# Nanobody binding to a SnoaL-like domain-containing protein

Target, a SnoaL-like domain-containing protein: MNTQDVANQWKTMCEQGKNLECIEQLYAENIVSREMPGMPNEVTTGKQNVWNKSKAWEDSVESVHASEIGEPVVAGNFFTAKMGFDCTFKEGGRQKMEEVCVYEVKDGKITSEQYFYSMP

Starting nanobody binder, numbered sequentially: QVQLVESGGGMVQPGGSLRLSCAASGFTFSKYDMSWVRRAPGKGPEWVSYIYSDNGEPLYADSVKGRFTISRDNAKNTLYLQMNSLKPEDTALYYCARFGPRVPGPHYWGQGTQVTVSS

All structures and binding effects described here were computed, not measured.

## CDR3 and its CDR1 neighbors

In trial 1, changing Tyr32 to Trp and Val103 to Phe in the binder had a roughly neutral influence on predicted binding. Trp32 reproduced the tyrosine's hydrogen bond and packing with target Glu91. Phe103 rested against target Tyr117, which valine had only grazed, but binder Tyr50 slipped off target Asn41. The starting design remained the baseline.

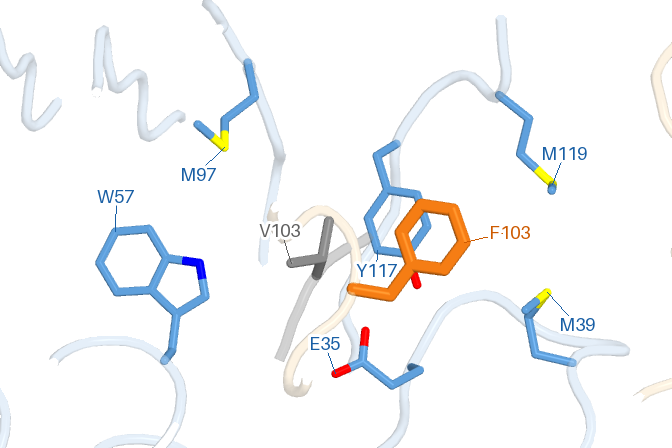
Val103 to Phe near target Met39, Trp57 and Tyr117, with the old side chain gray, the new one orange and target residues blue. Each close-up shows one of several predicted models, with close polar atoms joined by dashes; the text goes by what most predictions agree on, which may be fewer bonds.

In trial 2, the variant with Phe99 to Ile and Pro106 to Leu was predicted to engage the target more strongly than the baseline. Ile99 gave up the phenylalanine's contact with target Met39, while position 106 moved from target Met119 to Ser60 and Phe89. Binder Thr28 gained a backbone hydrogen bond to target Glu91, and binder Gly105 lost one to target Tyr117. Leucine against an aromatic ring plausibly helped, though neither change was tested alone. Both were carried forward.

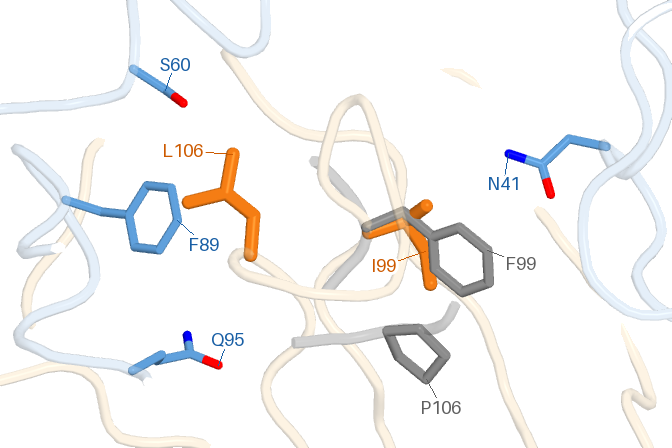
Pro106 to Leu and Phe99 to Ile near target Asn41, Ser60 and Phe89, with the old binder laid onto the new pose.

With Arg98 to Gln, Val103 to Leu and Gly105 to Tyr in trial 3, the binder was expected to bind much as before. Gln98 preserved the hydrogen bond to the target's Glu91 backbone, and Leu103 kept target Met39 but not Tyr117. Tyr105 traded glycine's backbone bond to target Gln95 for a bond to Glu99 and packing among Trp57, Phe85, Phe89 and Met97. Binder Pro104 and Leu106 lost target Met97 and Phe89, respectively, so the ring may partly have replaced existing contacts. Nothing was kept.

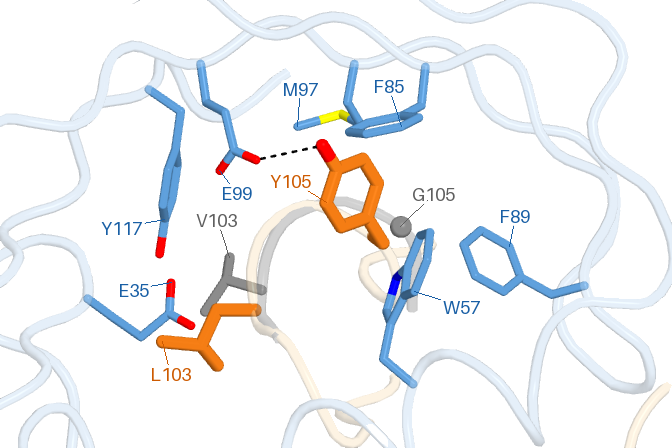
Gly105 to Tyr and Val103 to Leu near target Trp57, Phe85, Phe89 and Glu99.

For trial 4, our model estimated that Pro104 to Phe with Gly105 to Gln left binding about the same. Phe104 added target Glu99 to the proline's partners, Met97 and Tyr117. Gln105 lost the backbone bond to target Gln95 and made only glancing contact, perhaps cancelling any gain. The baseline stood.

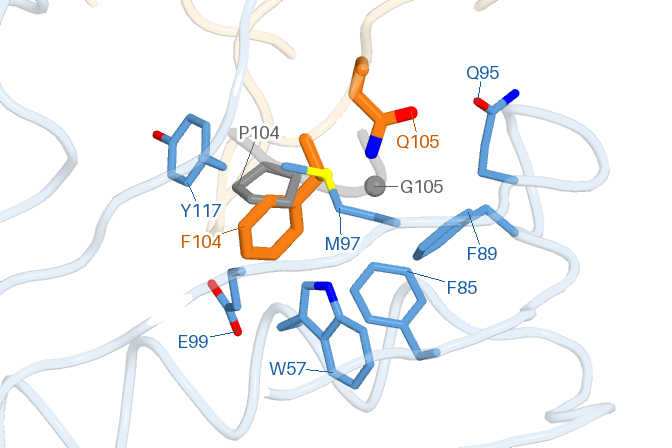
Pro104 to Phe and Gly105 to Gln near target Gln95, Met97 and Tyr117.

In trial 5, Val103 to Ile and Gly105 to Leu had little influence on modelled binding. Ile103 only brushed target Met39 and Tyr117, where valine had packed, and Leu105 lost the bond to target Gln95 without finding another partner. The added hydrophobic bulk apparently went unused, and neither change was retained.

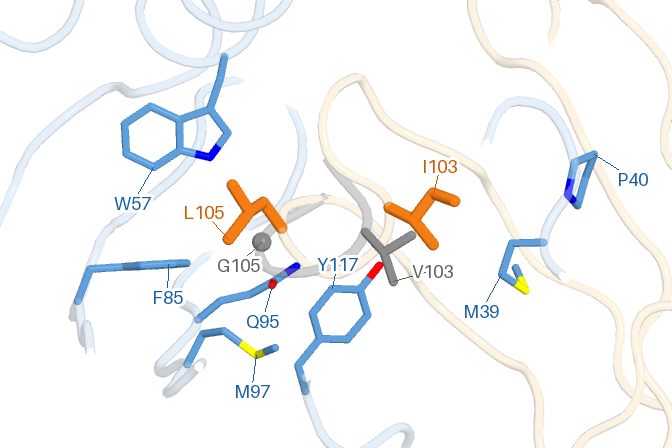
Val103 to Ile and Gly105 to Leu near target Met39, Gln95 and Tyr117.

The trial 6 variant, with Tyr32 to Trp, Ile99 to Phe and His107 to Asp, was predicted to engage the target less strongly than the baseline. It could not be placed reliably, so its contacts were unknown. Trp32 and Phe99 had been compatible with a bound pose in trial 1, casting suspicion on the new charge at 107, where histidine had lightly touched target Met39 and Gln95. The variant was dropped.

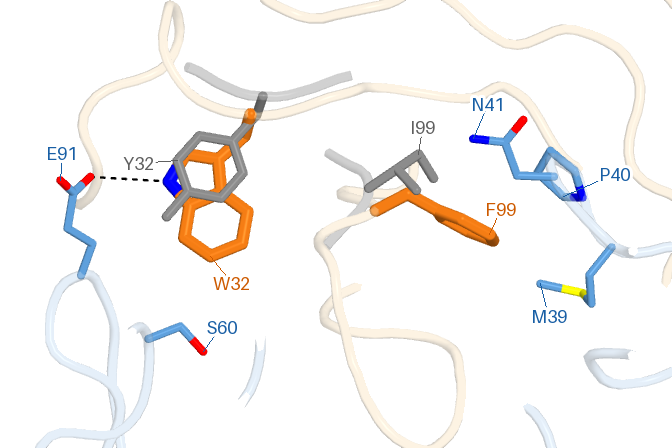
Tyr32 to Trp and Ile99 to Phe with target Met39, Asn41 and Glu91.

With Thr28 to Lys, Tyr32 to His and Arg102 to Val in trial 7, the binder was expected to bind less avidly. In the baseline, Thr28 and Tyr32 hydrogen-bonded to target Glu91, while Arg102 formed salt bridges with target Glu35 and Glu99 and lay against Lys53, Trp57 and Tyr115. Valine could not supply that charge or reach, but with no dependable pose the cause stayed uncertain. The changes were discarded.

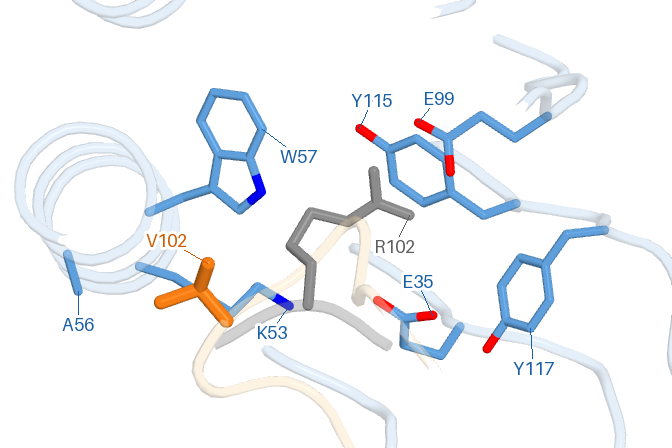
Arg102 to Val near target Glu35, Trp57, Glu99 and Tyr115.

For trial 8, our model estimated that Leu106 to Pro with His107 to Asp diminished binding. The changes removed the leucine that met target Ser60 and Phe89 and put an acid in place of the loosely engaged histidine. No trustworthy pose emerged, and either change could have been responsible. The baseline was unchanged.

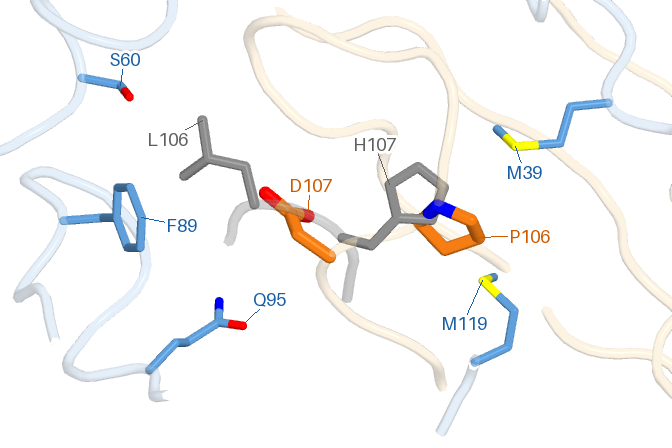
Leu106 to Pro and His107 to Asp near target Ser60, Phe89 and Gln95, with the variant laid onto the earlier pose.

## CDR3 with the flanking CDR1 and CDR2 positions

In trial 9, Leu59 to Gly, Pro101 to Tyr and Val103 to Ile disfavored predicted binding. Gly59 lost the leucine's contact with target Pro40. Tyr101 only skimmed target Lys53 and Trp57, whereas proline had sat against Ala56 and Trp57. Ile103 reached target Trp57, Phe85 and Glu99, apparently too little to offset the lost packing. None was adopted.

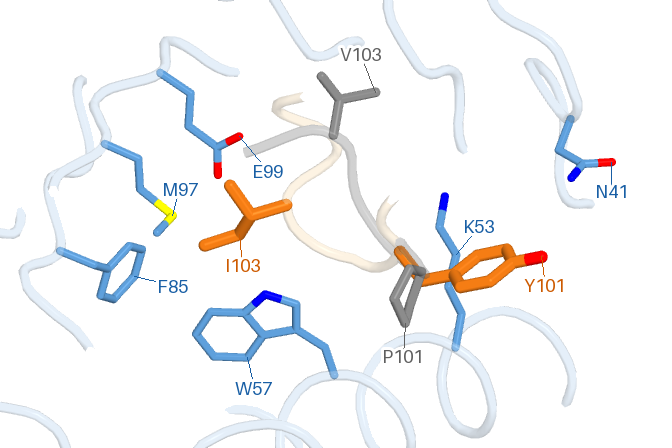
Val103 to Ile and Pro101 to Tyr near target Lys53, Trp57 and Phe85, with the old binder laid onto the new pose.

The trial 10 variant, with Tyr32 to Lys, Gly105 to Arg and Tyr108 to Lys, was computed to engage the target less strongly than the baseline. Its placement was unresolved. Previously, Tyr32 had hydrogen-bonded to target Glu91, Gly105 to target Gln95, and Tyr108 to target Gly92 and Gln95. Flexible cations were probably poor substitutes, despite the target's nearby acids, and were not kept.

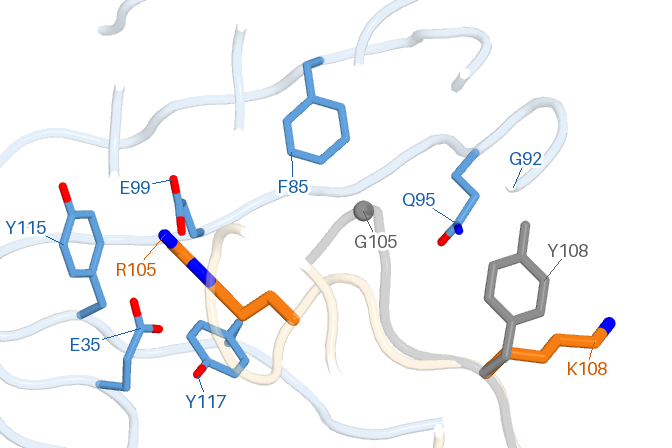
Gly105 to Arg and Tyr108 to Lys near target Gly92, Gln95 and Glu99, with the variant laid onto the earlier pose.

With Pro104 to Phe and Gly105 to Tyr in trial 11, the binder was expected to bind about as before. Tyr105 again exchanged the bond to target Gln95 for one to Glu99 and nestled among Trp57, Phe85 and Met97. Phe104 held target Tyr117 but lost Met97, suggesting another redistribution of contacts. The baseline stayed in place.

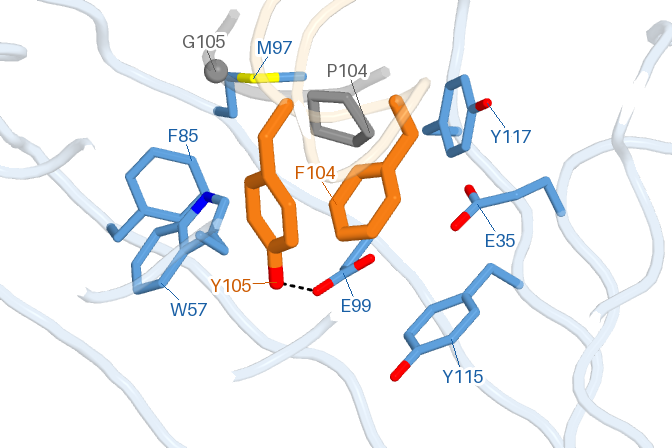
Pro104 to Phe and Gly105 to Tyr near target Trp57, Met97, Glu99 and Tyr117.

For trial 12, our model estimated that Ser53 to Ala, Arg102 to Glu and Val103 to Gly boosted binding. The pose shifted. Glu102 gave up the arginine's salt bridges and its proximity to the like-charged target Lys53, instead bonding through its backbone to target Trp57 and touching Ser60 and Phe89. Binder position 53 still had no steady partner, and Gly103 lost valine's packing. Binder Pro104 and Leu106 gained target Glu35 and Met97, respectively, while binder Thr28 released target Glu91. These exchanges did not clearly explain the gain, though glycine may have let the loop settle differently. This became the baseline.

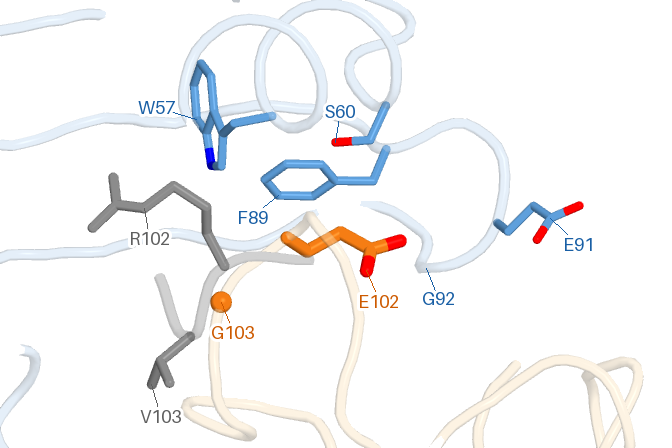
Arg102 to Glu and Val103 to Gly near target Trp57, Ser60 and Phe89, with the old binder laid onto the new pose.

In trial 13, Tyr32 to Trp and Glu102 to Arg were roughly neutral for predicted binding. Trp32 kept the bond to target Glu91. As the pose shifted, Arg102 returned to target Lys53, Trp57 and Tyr115 with a salt bridge to Glu99, and binder Thr28 regained target Glu91. However, binder Trp47 lost a backbone bond to target Gly38, and binder Pro45 left target Met119. The arrangements seemed comparable, and the baseline was retained.

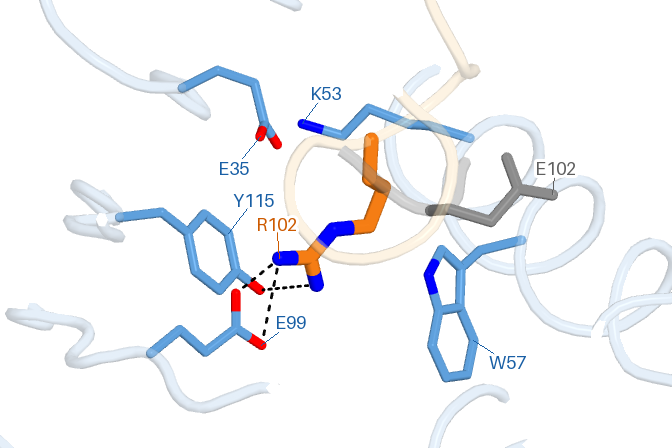
Glu102 to Arg near target Lys53, Trp57, Glu99 and Tyr115, with the old binder laid onto the new pose.

The trial 14 variant, with Pro58 to Ile, Glu102 to Arg and His107 to Leu, was predicted to engage the target more strongly than the baseline. In a shifted pose, Arg102 bridged target Glu35 and Glu99, and binder Phe27 and Thr28 engaged target Glu91. Position 107 left target Gln95 for Met119 and Pro120, a nonpolar surface suited to leucine. Binder position 58 had no stable contact before or after. Since arginine had brought no net gain in trial 13, Leu107 was a plausible but unproven contributor. All three changes entered the baseline.

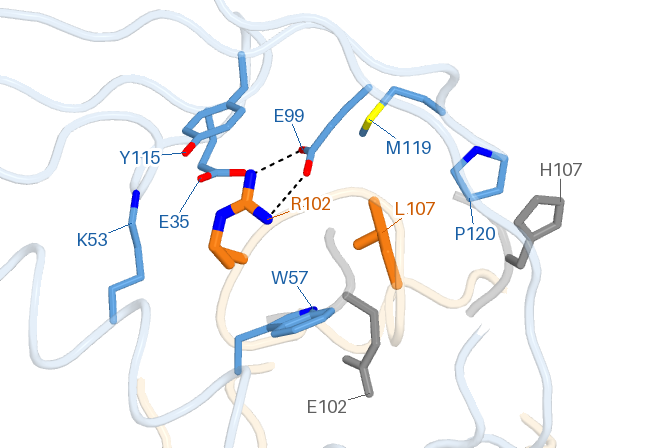
Glu102 to Arg and His107 to Leu near target Glu35, Glu99, Met119 and Pro120, with the old binder laid onto the new pose.

## The CDR3 tip and the Glu91 and Asn41 edges of the target

With Tyr32 to Phe, Ser35 to Tyr and Pro104 to Leu in trial 15, the binder was expected to bind less avidly. Lacking a hydroxyl, Phe32 touched target Glu91 without hydrogen bonding. Tyr35 newly reached target Pro40, and Leu104 kept target Met97 and Tyr117. Binder Arg102 and Gly103 lost their salt bridge and backbone bond to target Glu35. The polar losses may have outweighed the new packing, and the variant was set aside.

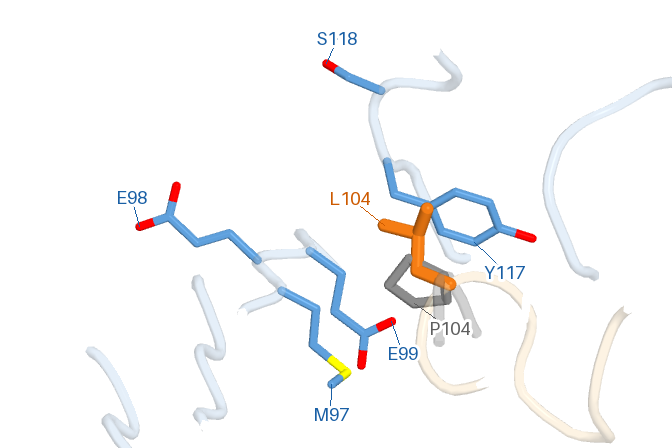
Pro104 to Leu near target Met97, Glu99 and Tyr117.

For trial 16, our model estimated that Arg102 to Asn with Leu106 to Val diminished binding. Neutral Asn102 still met target Lys53 and Trp57 but formed no salt bridges. Val106 kept target Phe89 and added Phe85 and Gln95, while the pose shifted and binder Pro101 left target Ala56 and Trp57. Unlike in trial 12, the rearrangement apparently failed to compensate for losing arginine. Neither change was kept.

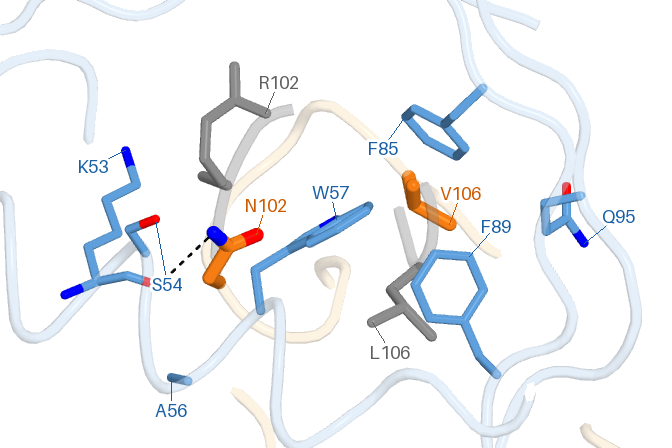
Arg102 to Asn and Leu106 to Val near target Lys53, Trp57, Phe85 and Phe89.

In trial 17, Tyr32 to Trp and Tyr52 to Asn favored predicted binding. Trp32 kept the hydrogen bond to target Glu91, though not the packing. Tyr52 had only grazed target Asn41, and Asn52 had no lasting contact. Target Asn41 switched from binder Tyr50 to the Gly100 backbone, and binder Arg102 gained packing against target Glu35. Because Trp32 had appeared in neutral variants, the smaller residue at 52 may have enabled this adjustment, but it was not isolated. Both changes were carried forward.

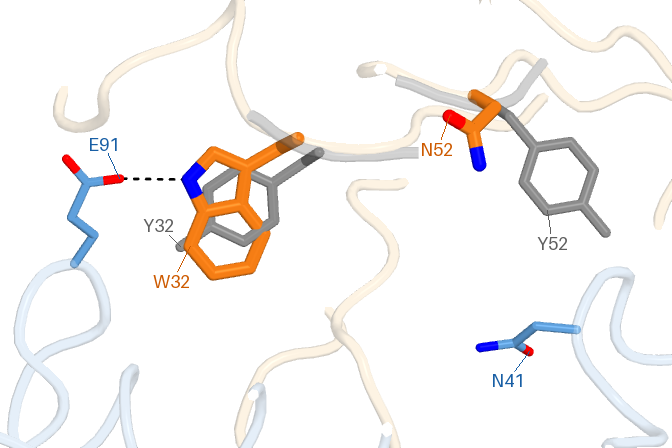
Tyr32 to Trp and Tyr52 to Asn with target Asn41 and Glu91.

The trial 18 variant, with Ser35 to Val and Pro104 to Trp, was predicted to engage the target far less strongly than the baseline. Val35, like serine, scarcely reached target Pro40. Trp104 kept target Met97 and Tyr117 and added a hydrogen bond to Glu99. Yet binder Phe27, Trp47 and Gly100 lost contacts with target Glu91, Met119 and Asn41, respectively. The bulky indole may have unsettled the wider fit, though the contacts did not fully explain so large a drop. The changes were rejected.

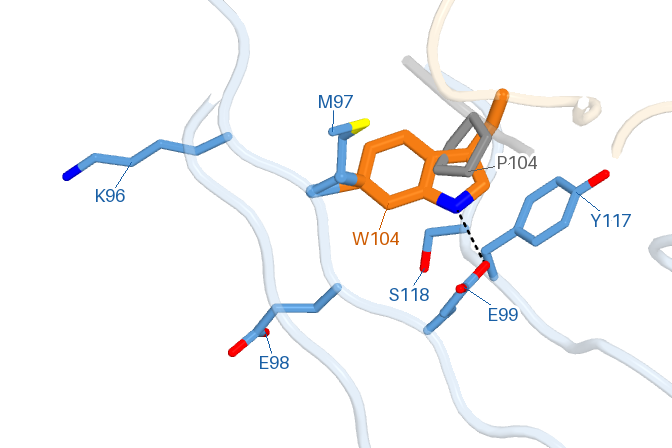
Pro104 to Trp near target Met97, Glu99 and Tyr117.

## The whole interface

The best design came from trial 17 and was predicted to bind far better than the start. It carried Tyr32 to Trp, Tyr52 to Asn, Ser53 to Ala, Pro58 to Ile, Phe99 to Ile, Val103 to Gly, Pro106 to Leu and His107 to Leu.

Its sequence: QVQLVESGGGMVQPGGSLRLSCAASGFTFSKWDMSWVRRAPGKGPEWVSYINADNGEILYADSVKGRFTISRDNAKNTLYLQMNSLKPEDTALYYCARIGPRGPGLLYWGQGTQVTVSS

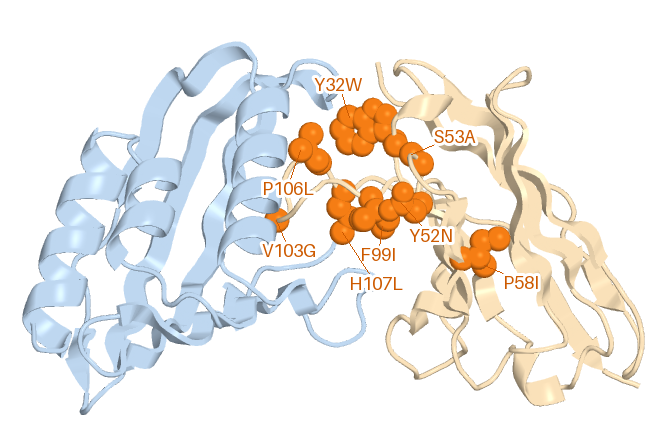
The final complex, with the target pale blue, the binder pale orange and side chains that differ from the start as orange spheres.

The predictions favored a CDR3 with compact nonpolar side chains: Pro101 against target Ala56 and Trp57, Pro104 against Met97 and Tyr117, Leu106 against Ser60 and Phe89, and Leu107 against Met119 and Pro120. Binder Arg102 suited target Glu35 and Glu99, although glutamate served in another pose alongside Gly103. Binder glycines 100, 103 and 105 offered backbone hydrogen bonds to target Asn41, Glu35 and Gln95.

Around that loop, the predictions favored hydrogen bonding to target Glu91 from binder Thr28, Arg98 and a Tyr or Trp at 32, with Tyr108 holding target Gly92 and Gln95. The binder's aromatic Trp47, Tyr50 and Trp109 covered the target's Pro40 and Pro120 loops. Extra bulk at binder positions 103 or 105 brought no net benefit. Though seen only in combination, the changes that the predictions argued against were Asp107, Val or Asn at 102, Tyr101, Leu or Trp at 104 (where Phe was tolerated), and lysines replacing the hydrogen-bonding residues at 28, 32 and 108.